The starting design was a 65-residue minibinder that sat against a Mycobacterium DUF2188 domain-containing protein, using two helices and a strand. Every structure and binding outcome described here is a prediction from modeled complexes, and none was measured.

Target: MEGAMSDSKVKFTVTVHDVDLATWAKVEDVSEAEAAEEFAIVASERVADALHAQFDNITISTTREDGSLLFTERPGDFPD

Starting binder: RSSMPSWAERVLQWLVEARIANRGELSDAQVEALRQRVLREIGSDEAVRFFDNLNRAFEVKYEAN

Predicted structure:
């Protein structure tokens, strides 16, 4: 009986387009650009938490819509 | 100059958790169930609009090779 053929790796690609942050930027009294940066951080954290609950040894890269890299998080590679 | 509002972070958390658990896209029924959860537990039109905006803006693709 053939078991798992795809035990090598899995890949999640999470892409966020044009999220409307105007309302909460106003409530928080910050620019929309600052709100977008904060959203990217929080969204990355929520994605990482959800992935770490199910998988080990994941690498998470966060990029802007144009593809430029914001940051990368590797498994077991914590700054402190 | 505070962080993201707590209700917005909660909506984001619920959507992300569901998308990851489901290995990608949610069915229309799953999306509606999450929207109803936002209505029930947060109860503001603002939160529902944020959920709808986020759900449309978010893409999750799962590949098992």
């Amino acid at each position: 009986m053939e078991g798992a053929m795809s035990d090598s790796k899995v890949k999640f690609t999470v892409t966020v387009h044009d999220v409307d942050l105007a309302t909460w930027a106003k409530v928080e009294d910050v620019s929309e650009a600052e709100a977008a940066e904060e959203f990217a951080i929080v969204a990355s954290e929520r994605v990482a938490d959800a992935l770490h609950a199910q998988f080990d040894n994941i690498t998470i890269s966060t990029t802007r819509e144009d593809g430029s890299l914001l940051f990368t998080e590797r498994p077991g590679d914590f700054p402190d | 100059r505070s962080s993201m509002p707590s209700w917005a972070e909660r909506v984001l958390q619920w959507l992300v958790e569901a998308r990851i658990a489901n290995r990608g896209e949610l069915s229309d029924a799953q999306v509606e169930a999450l929207r109803q959860r936002v209505l029930r537990e947060i109860g503001s039109d603002e939160a529902v609009r944020f959920f709808d905006n986020l759900n449309r803006a978010f893409e999750v693709k799962y590949e098992a090779n």

Along the binder's first helix, Ala8, Leu12, Val16 and Ile20 covered a largely hydrophobic target surface running from Trp24 past Phe39 and Val47 to Phe12. The third helix lay against the target's loop from His17 to Asp20. The binder's strand then paired with the target's strand through backbone hydrogen bonds, resting Phe58, Val60 and Tyr62 on its nonpolar side chains.

Round 1 tried p.Met4Phe/p.Ala8Gln/p.Val60Ile, which, if tested, should come out about level with the start. Gln8 added target Val27 and Ile60 added target Phe12, but Phe4 gave up methionine's packing against target Trp24 and Val42. Binder Pro5 also let go, while Trp7 reached target Val27. Gains and losses may have canceled, and the start remained the working design.

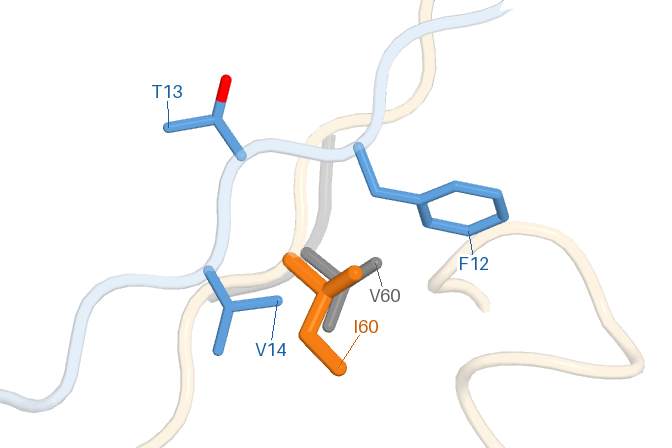
The p.Val60Ile swap beside target Phe12, Thr13 and Val14, with the old side chain gray, the new one orange and target residues blue. The close-ups each come from a single predicted structure, whose polar contacts are dashed; the text follows the consensus of the predictions, so the two can differ.

In round 2, the predicted effect of p.Glu17Ser/p.Ala57Leu/p.Asn65Met was a reduction in binding relative to the working design. Leu57 kept the backbone hydrogen bond to target His17, but leaned on that residue instead of Val19, where alanine had rested. Ser17 only grazed target Ala50, as before, and Met65 added packing against target Lys9 and Lys11. Leucine may have been too bulky beside the loop, though it was never tried alone.

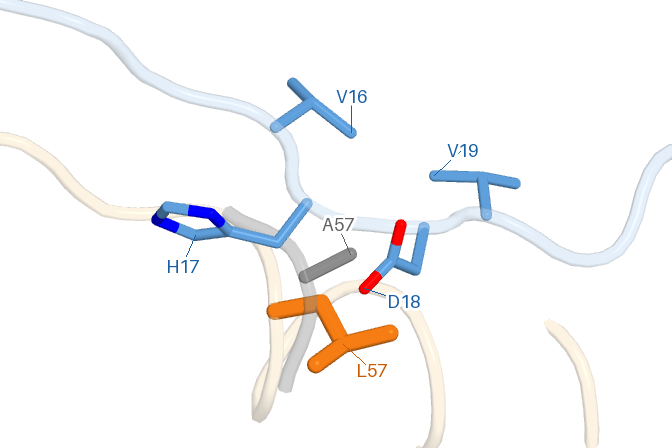
The p.Ala57Leu swap beside target Val16 through Val19.

In round 3, p.Glu9Gln/p.Glu17Arg/p.Phe58Tyr lowered predicted binding sharply. The variant could not be placed reliably, leaving no new contacts to read. Previously, Glu9 had touched target Val42, and Phe58 had lain against target Val14 and Val16. Putting a hydroxyl among valines could be costly, since they offer it no side-chain partner, but either helix swap could also have contributed.

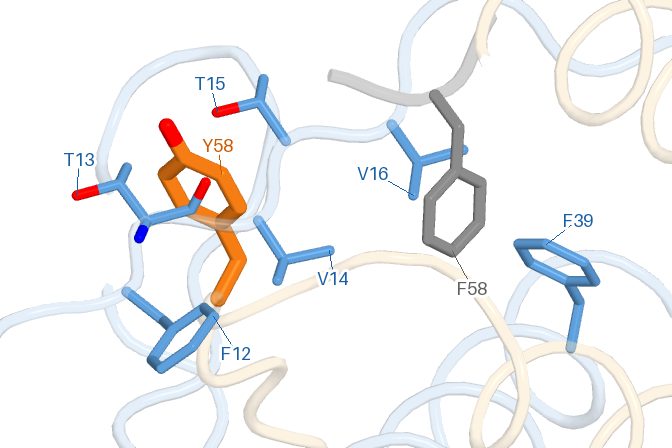
The p.Phe58Tyr swap laid onto the earlier design's pose, near target Val14, Val16 and Phe39.

Round 4 put p.Gln13Leu/p.Phe50Tyr on the binder: predicted binding far down versus the working design. Again, no trustworthy arrangement emerged. Gln13 had rested against target Arg46, and Phe50 had skimmed target Val19 and Leu21. Removing a polar neighbor from arginine and adding a hydroxyl near nonpolar groups were both plausible costs.

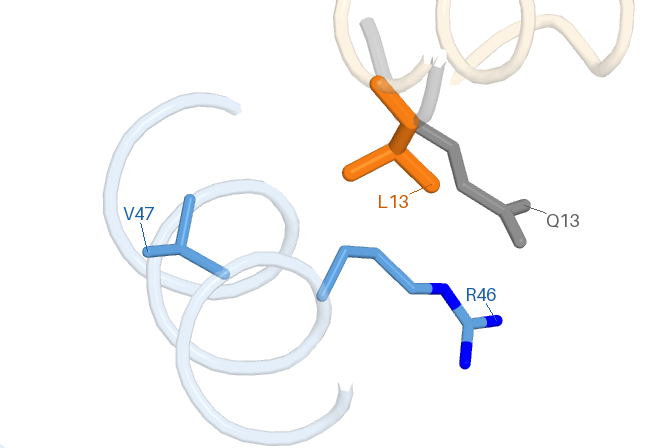
The p.Gln13Leu swap beside target Arg46 and Val47.

When p.Ser2Pro/p.Met4Pro/p.Ala57Ser was modeled in round 5, the complex was stabilized, and this became the working design. Ser57 kept alanine's contacts and added hydrogen bonds to the backbone of target His17 and Asp18. Neither proline held on to the target, but nearby contacts shifted. Binder Ser6 hydrogen-bonded to target Glu28, and Trp7 and Ala8 met target Val27, while binder Pro5 and Glu9 lost their packing. Proline restricts the backbone, so it may have helped seat the start of the helix.

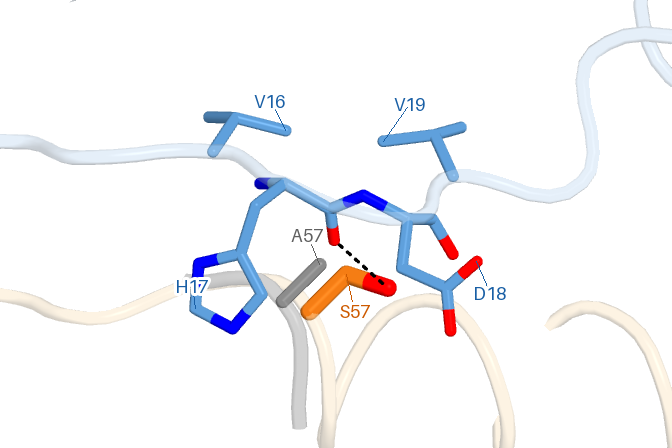
The p.Ala57Ser swap beside target His17, Asp18 and Val19.

Round 6 tried p.Arg19Leu/p.Ser57Ala, which would be expected to come out ahead of the working design. Restoring alanine removed serine's extra hydrogen bonds while preserving the packing against target Val19. Binder position 19 made no lasting target contact as either residue, so the contacts did not explain the gain. Serine's bonds appeared dispensable, at least alongside Leu19. The new working design carried Pro2, Pro4 and Leu19, with Ala57 restored.

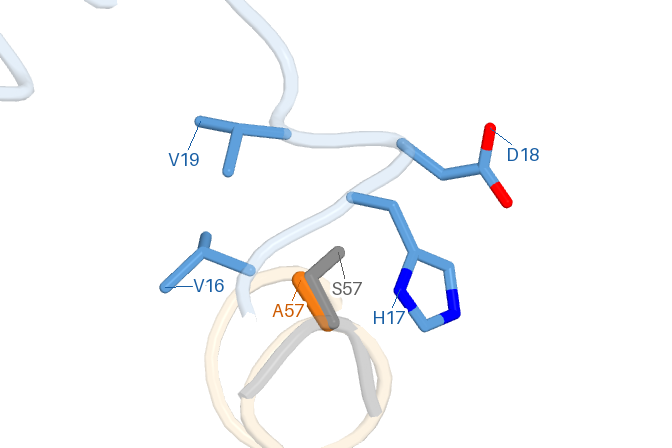
The p.Ser57Ala swap beside target Val16 through Val19.

The computed effect of p.Val16Trp/p.Asn65Lys in round 7 was a large reduction in binding. Binder Val16 had fitted against target Arg46 and Val47. Tryptophan kept Val47 and reached target Val14, but both it and binder Leu12 lost Arg46. Lys65 retained the backbone bond to target Lys9, making the bulky indole the likelier culprit, perhaps by prying the helices apart.

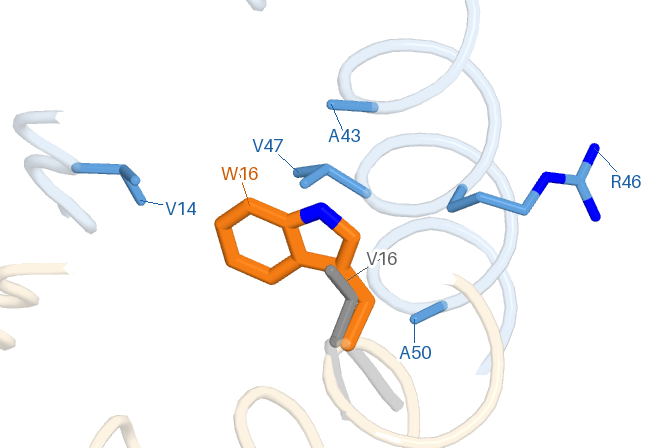
The p.Val16Trp swap among target Val14, Arg46 and Val47.

In round 8, p.Arg1His/p.Ser3Pro/p.Val11Ala kept predicted binding roughly steady. None of these positions engaged the target consistently before or after, which probably explained the tolerance, although binder Leu54 slipped off target Val19. The swaps were not kept.

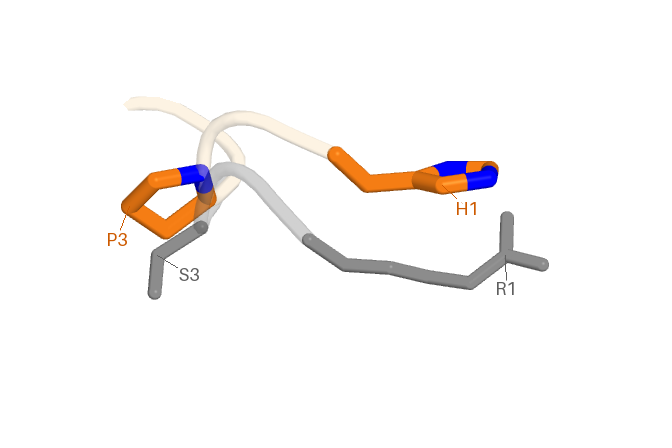
The p.Arg1His/p.Ser3Pro swaps, with no target residue near enough to draw.

Round 9 placed p.Ala8Tyr/p.Glu9Asp/p.Ile20Phe on the binder: modeled binding far down against the working design. Tyr8 hydrogen-bonded to target Glu28, Asp9 formed a salt bridge with target Arg46, and Phe20 added target Val14 and Val47. However, position 20 lost its backbone hydrogen bond to target Gln54. Binder Ser6, Leu12 and Phe50 also lost target Glu28, Trp24 and Asp20, respectively. The larger rings may have made their new contacts by displacing an already close fit.

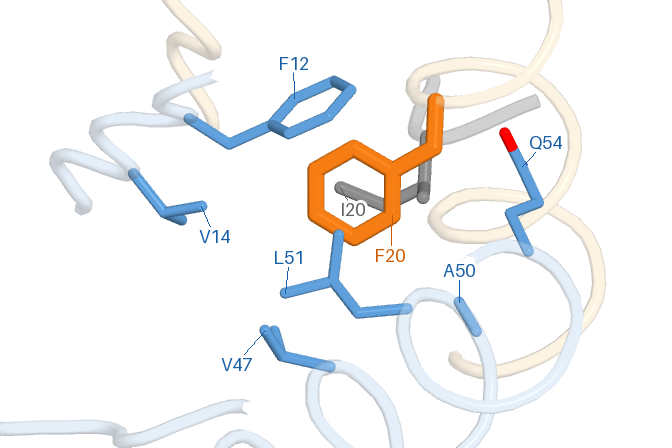
The p.Ile20Phe swap among target Phe12, Val14, Val47, Leu51 and Gln54.

When p.Arg1His/p.Ser3Pro was modeled in round 10, the complex was essentially unaffected. Both positions still lacked a stable target partner. With binder Val11 retained, Leu54 kept its contact with target Val19, suggesting that the loss in round 8 came from Ala11 and mattered little. The working design stayed unchanged.

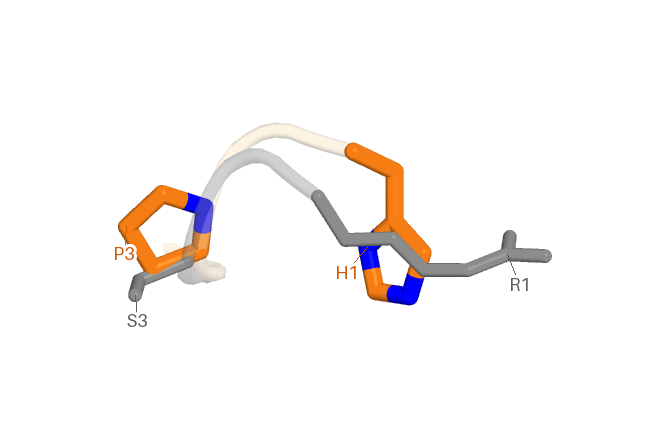
The p.Arg1His/p.Ser3Pro swaps, too far from the target for any of its residues to appear.

Round 11 tried p.Ser6Thr/p.Asn53Gln, predicted to finish about level with the working design. Thr6 preserved the hydrogen bond to target Glu28 and added packing there and at Val27. Gln53 held on to target Asp20, including its backbone, but lost Asp18 and Val19. Both swaps conserved their polar groups, which may have been enough, and neither was carried forward.

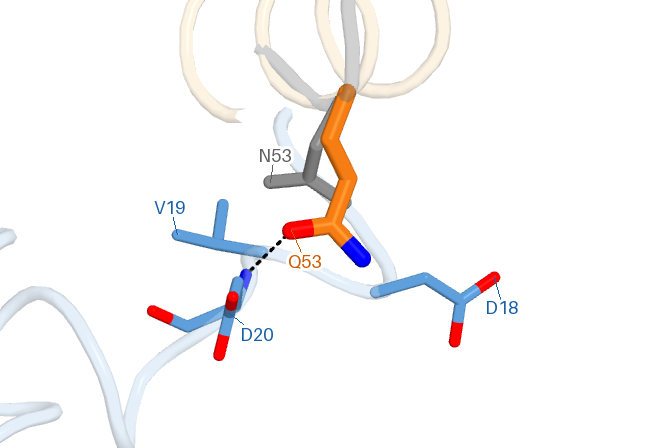
The p.Asn53Gln swap beside target Asp18, Val19 and Asp20.

In round 12, the modeled effect of p.Ala8Pro/p.Glu59Asp on binding was about neutral. Pro8 covered target Trp24 and Val27 as alanine had, and proline is often tolerated in a helix's first turn. Asp59 retained the bond to target Thr15, which used only backbone atoms. Binder Leu12 lost target Arg46, so that loss alone probably did not account for round 7. The working design stood.

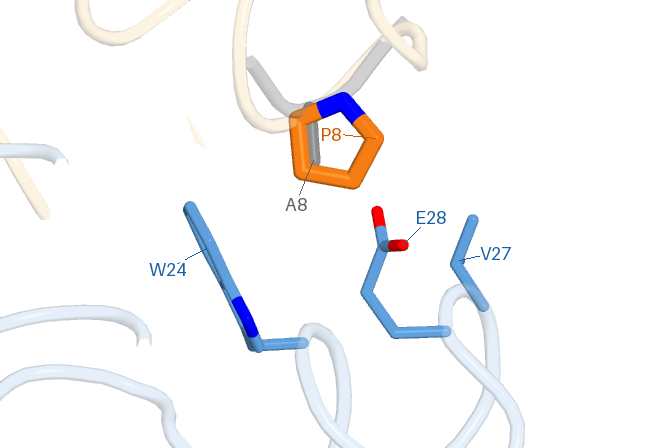
The p.Ala8Pro swap beside target Trp24, Val27 and Glu28.

In round 13, p.Ser6Leu/p.Glu59Val/p.Glu63Gln held computed binding about steady and was not adopted. Leu6 traded the hydrogen bond to target Glu28 for packing against Val27 and Glu28. Val59 and Gln63 maintained backbone pairing with target Thr15 and Lys11, suggesting that the strand needed neither negative charge.

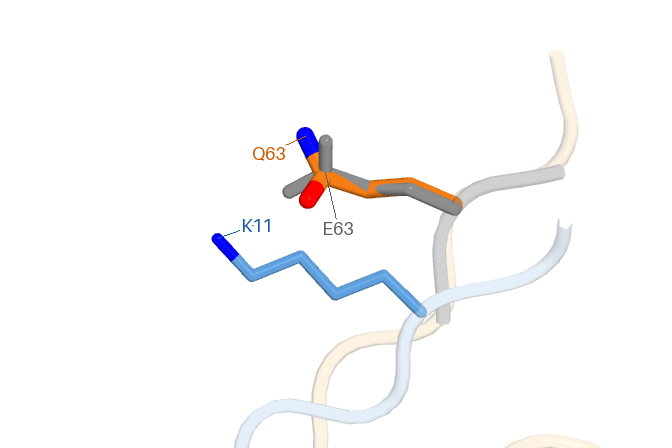
The p.Glu63Gln swap beside target Lys11.

Round 14 put p.Ala8Tyr/p.Leu12Val on the binder: predicted binding down versus the working design. The shorter Val12 still touched target Val42, Ala43 and Arg46 but no longer reached the rings of Trp24 and Phe39. Tyr8 exchanged target Val27 for Glu28, and binder Glu46 lost its salt bridge to target Lys26. Leucine's reach probably mattered, although tyrosine, also present in round 9, could have shared the blame.

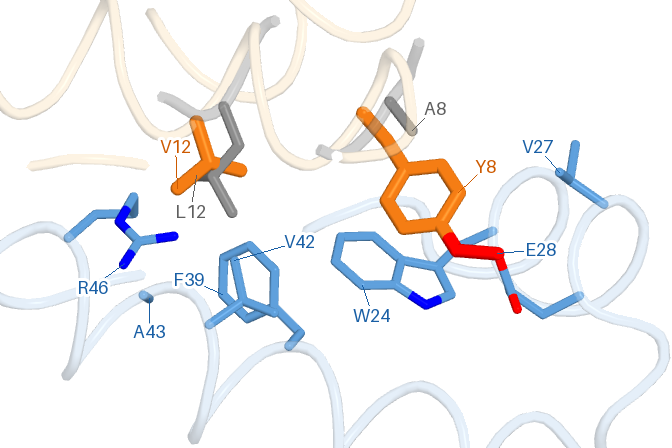
The p.Ala8Tyr/p.Leu12Val swaps among target Trp24, Glu28, Phe39 and Val42.

When p.Glu17Pro/p.Asn53Leu was modeled in round 15, the complex was strongly destabilized, with no dependable placement of the binder. Asn53 had hydrogen-bonded to the backbone of target Asp18 and Asp20, which a leucine side chain cannot do. Glu17 had hardly touched the target, but a proline well inside the first helix could have distorted it. Either explanation fitted.

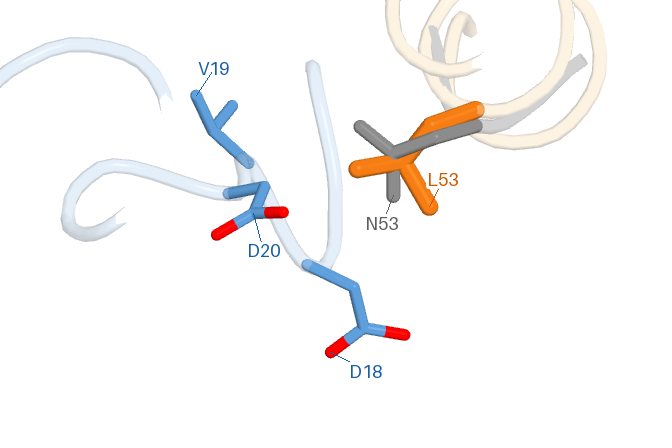
The p.Asn53Leu swap beside target Asp18, Val19 and Asp20.

Round 16 tried p.Phe58Tyr/p.Glu63Gly/p.Ala64Ser, expected to fall far behind the working design if tested. Its position on the target was too uncertain to interpret. Phe58 had nestled against target Val14, Val16 and Phe39, and the same outcome with tyrosine in round 3 strengthened the suspicion about its hydroxyl without isolating it. Flexible Gly63 could also have loosened the pairing with target Lys11, whereas binder Ala64 had made only glancing contact.

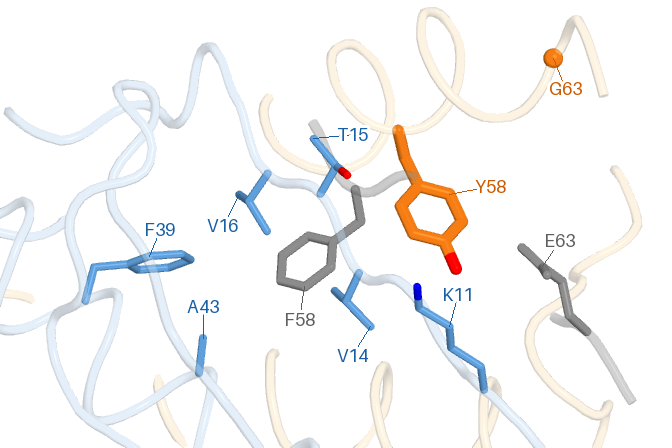
The p.Phe58Tyr/p.Glu63Gly swaps with target Lys11, Val14, Val16 and Phe39.

In round 17, the predicted effect of p.Val16Ile/p.Arg23Glu/p.Glu46Lys was a reduction in binding. Lys46 replaced the salt bridge to target Lys26 with a close pairing of positive charges, and Glu23 largely lost arginine's contact with target Phe12. Ile16 added target Ala43, but binder Leu12 lost target Val42 and Arg46. Repulsion, lost packing and crowding could each have contributed.

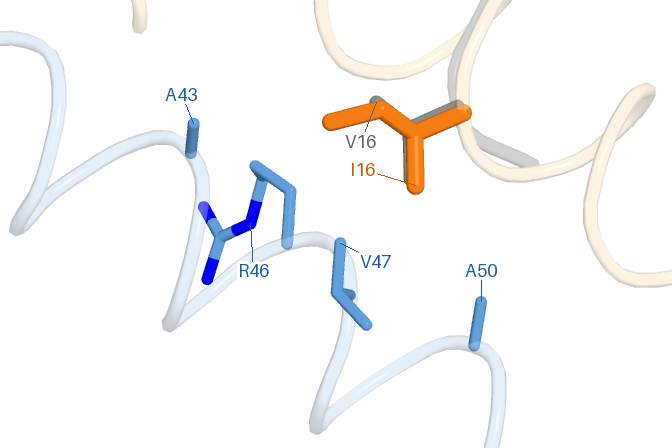
The p.Val16Ile swap among target Ala43, Arg46, Val47 and Ala50.

The best design overall was the one from round 6, which differed from the start by p.Ser2Pro/p.Met4Pro/p.Arg19Leu. It was predicted to bind far better than the start, with a confidently modeled interface.

Final binder: RPSPPSWAERVLQWLVEALIANRGELSDAQVEALRQRVLREIGSDEAVRFFDNLNRAFEVKYEAN

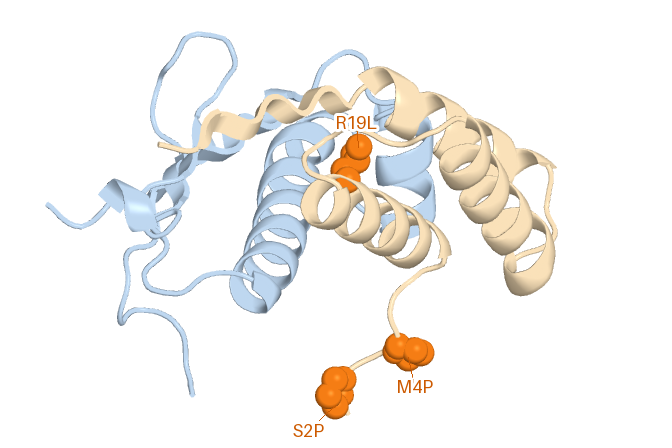
The final complex, with the target pale blue, the binder pale orange and side chains that differ from the start as orange spheres.

For this target, the predictions favored a closely fitting nonpolar face on the binder's first helix. That meant a compact residue at 8 against target Trp24 and Val27, leucine at 12 reaching target Trp24 and Phe39, valine at 16 against target Val47, and isoleucine at 20 against target Phe12 and Leu51. On the third helix, they favored an acid at 46 facing target Lys26, an amide at 53 for the target loop's backbone, and a small residue at 57. The binder's strand did best with Phe58 and intact backbone pairing, while its side chains at 59 and 63 had some freedom.

The retained swaps made no steady target contact themselves, so they probably helped by shaping the binder. Because swaps always came in groups, the things to avoid remained inferences: large aromatics at binder positions 8, 16 and 20, a shorter side chain at 12, tyrosine at 50 or 58, leucine at 53 or 57, a positive charge at 46, and proline in mid-helix or glycine in the pairing strand.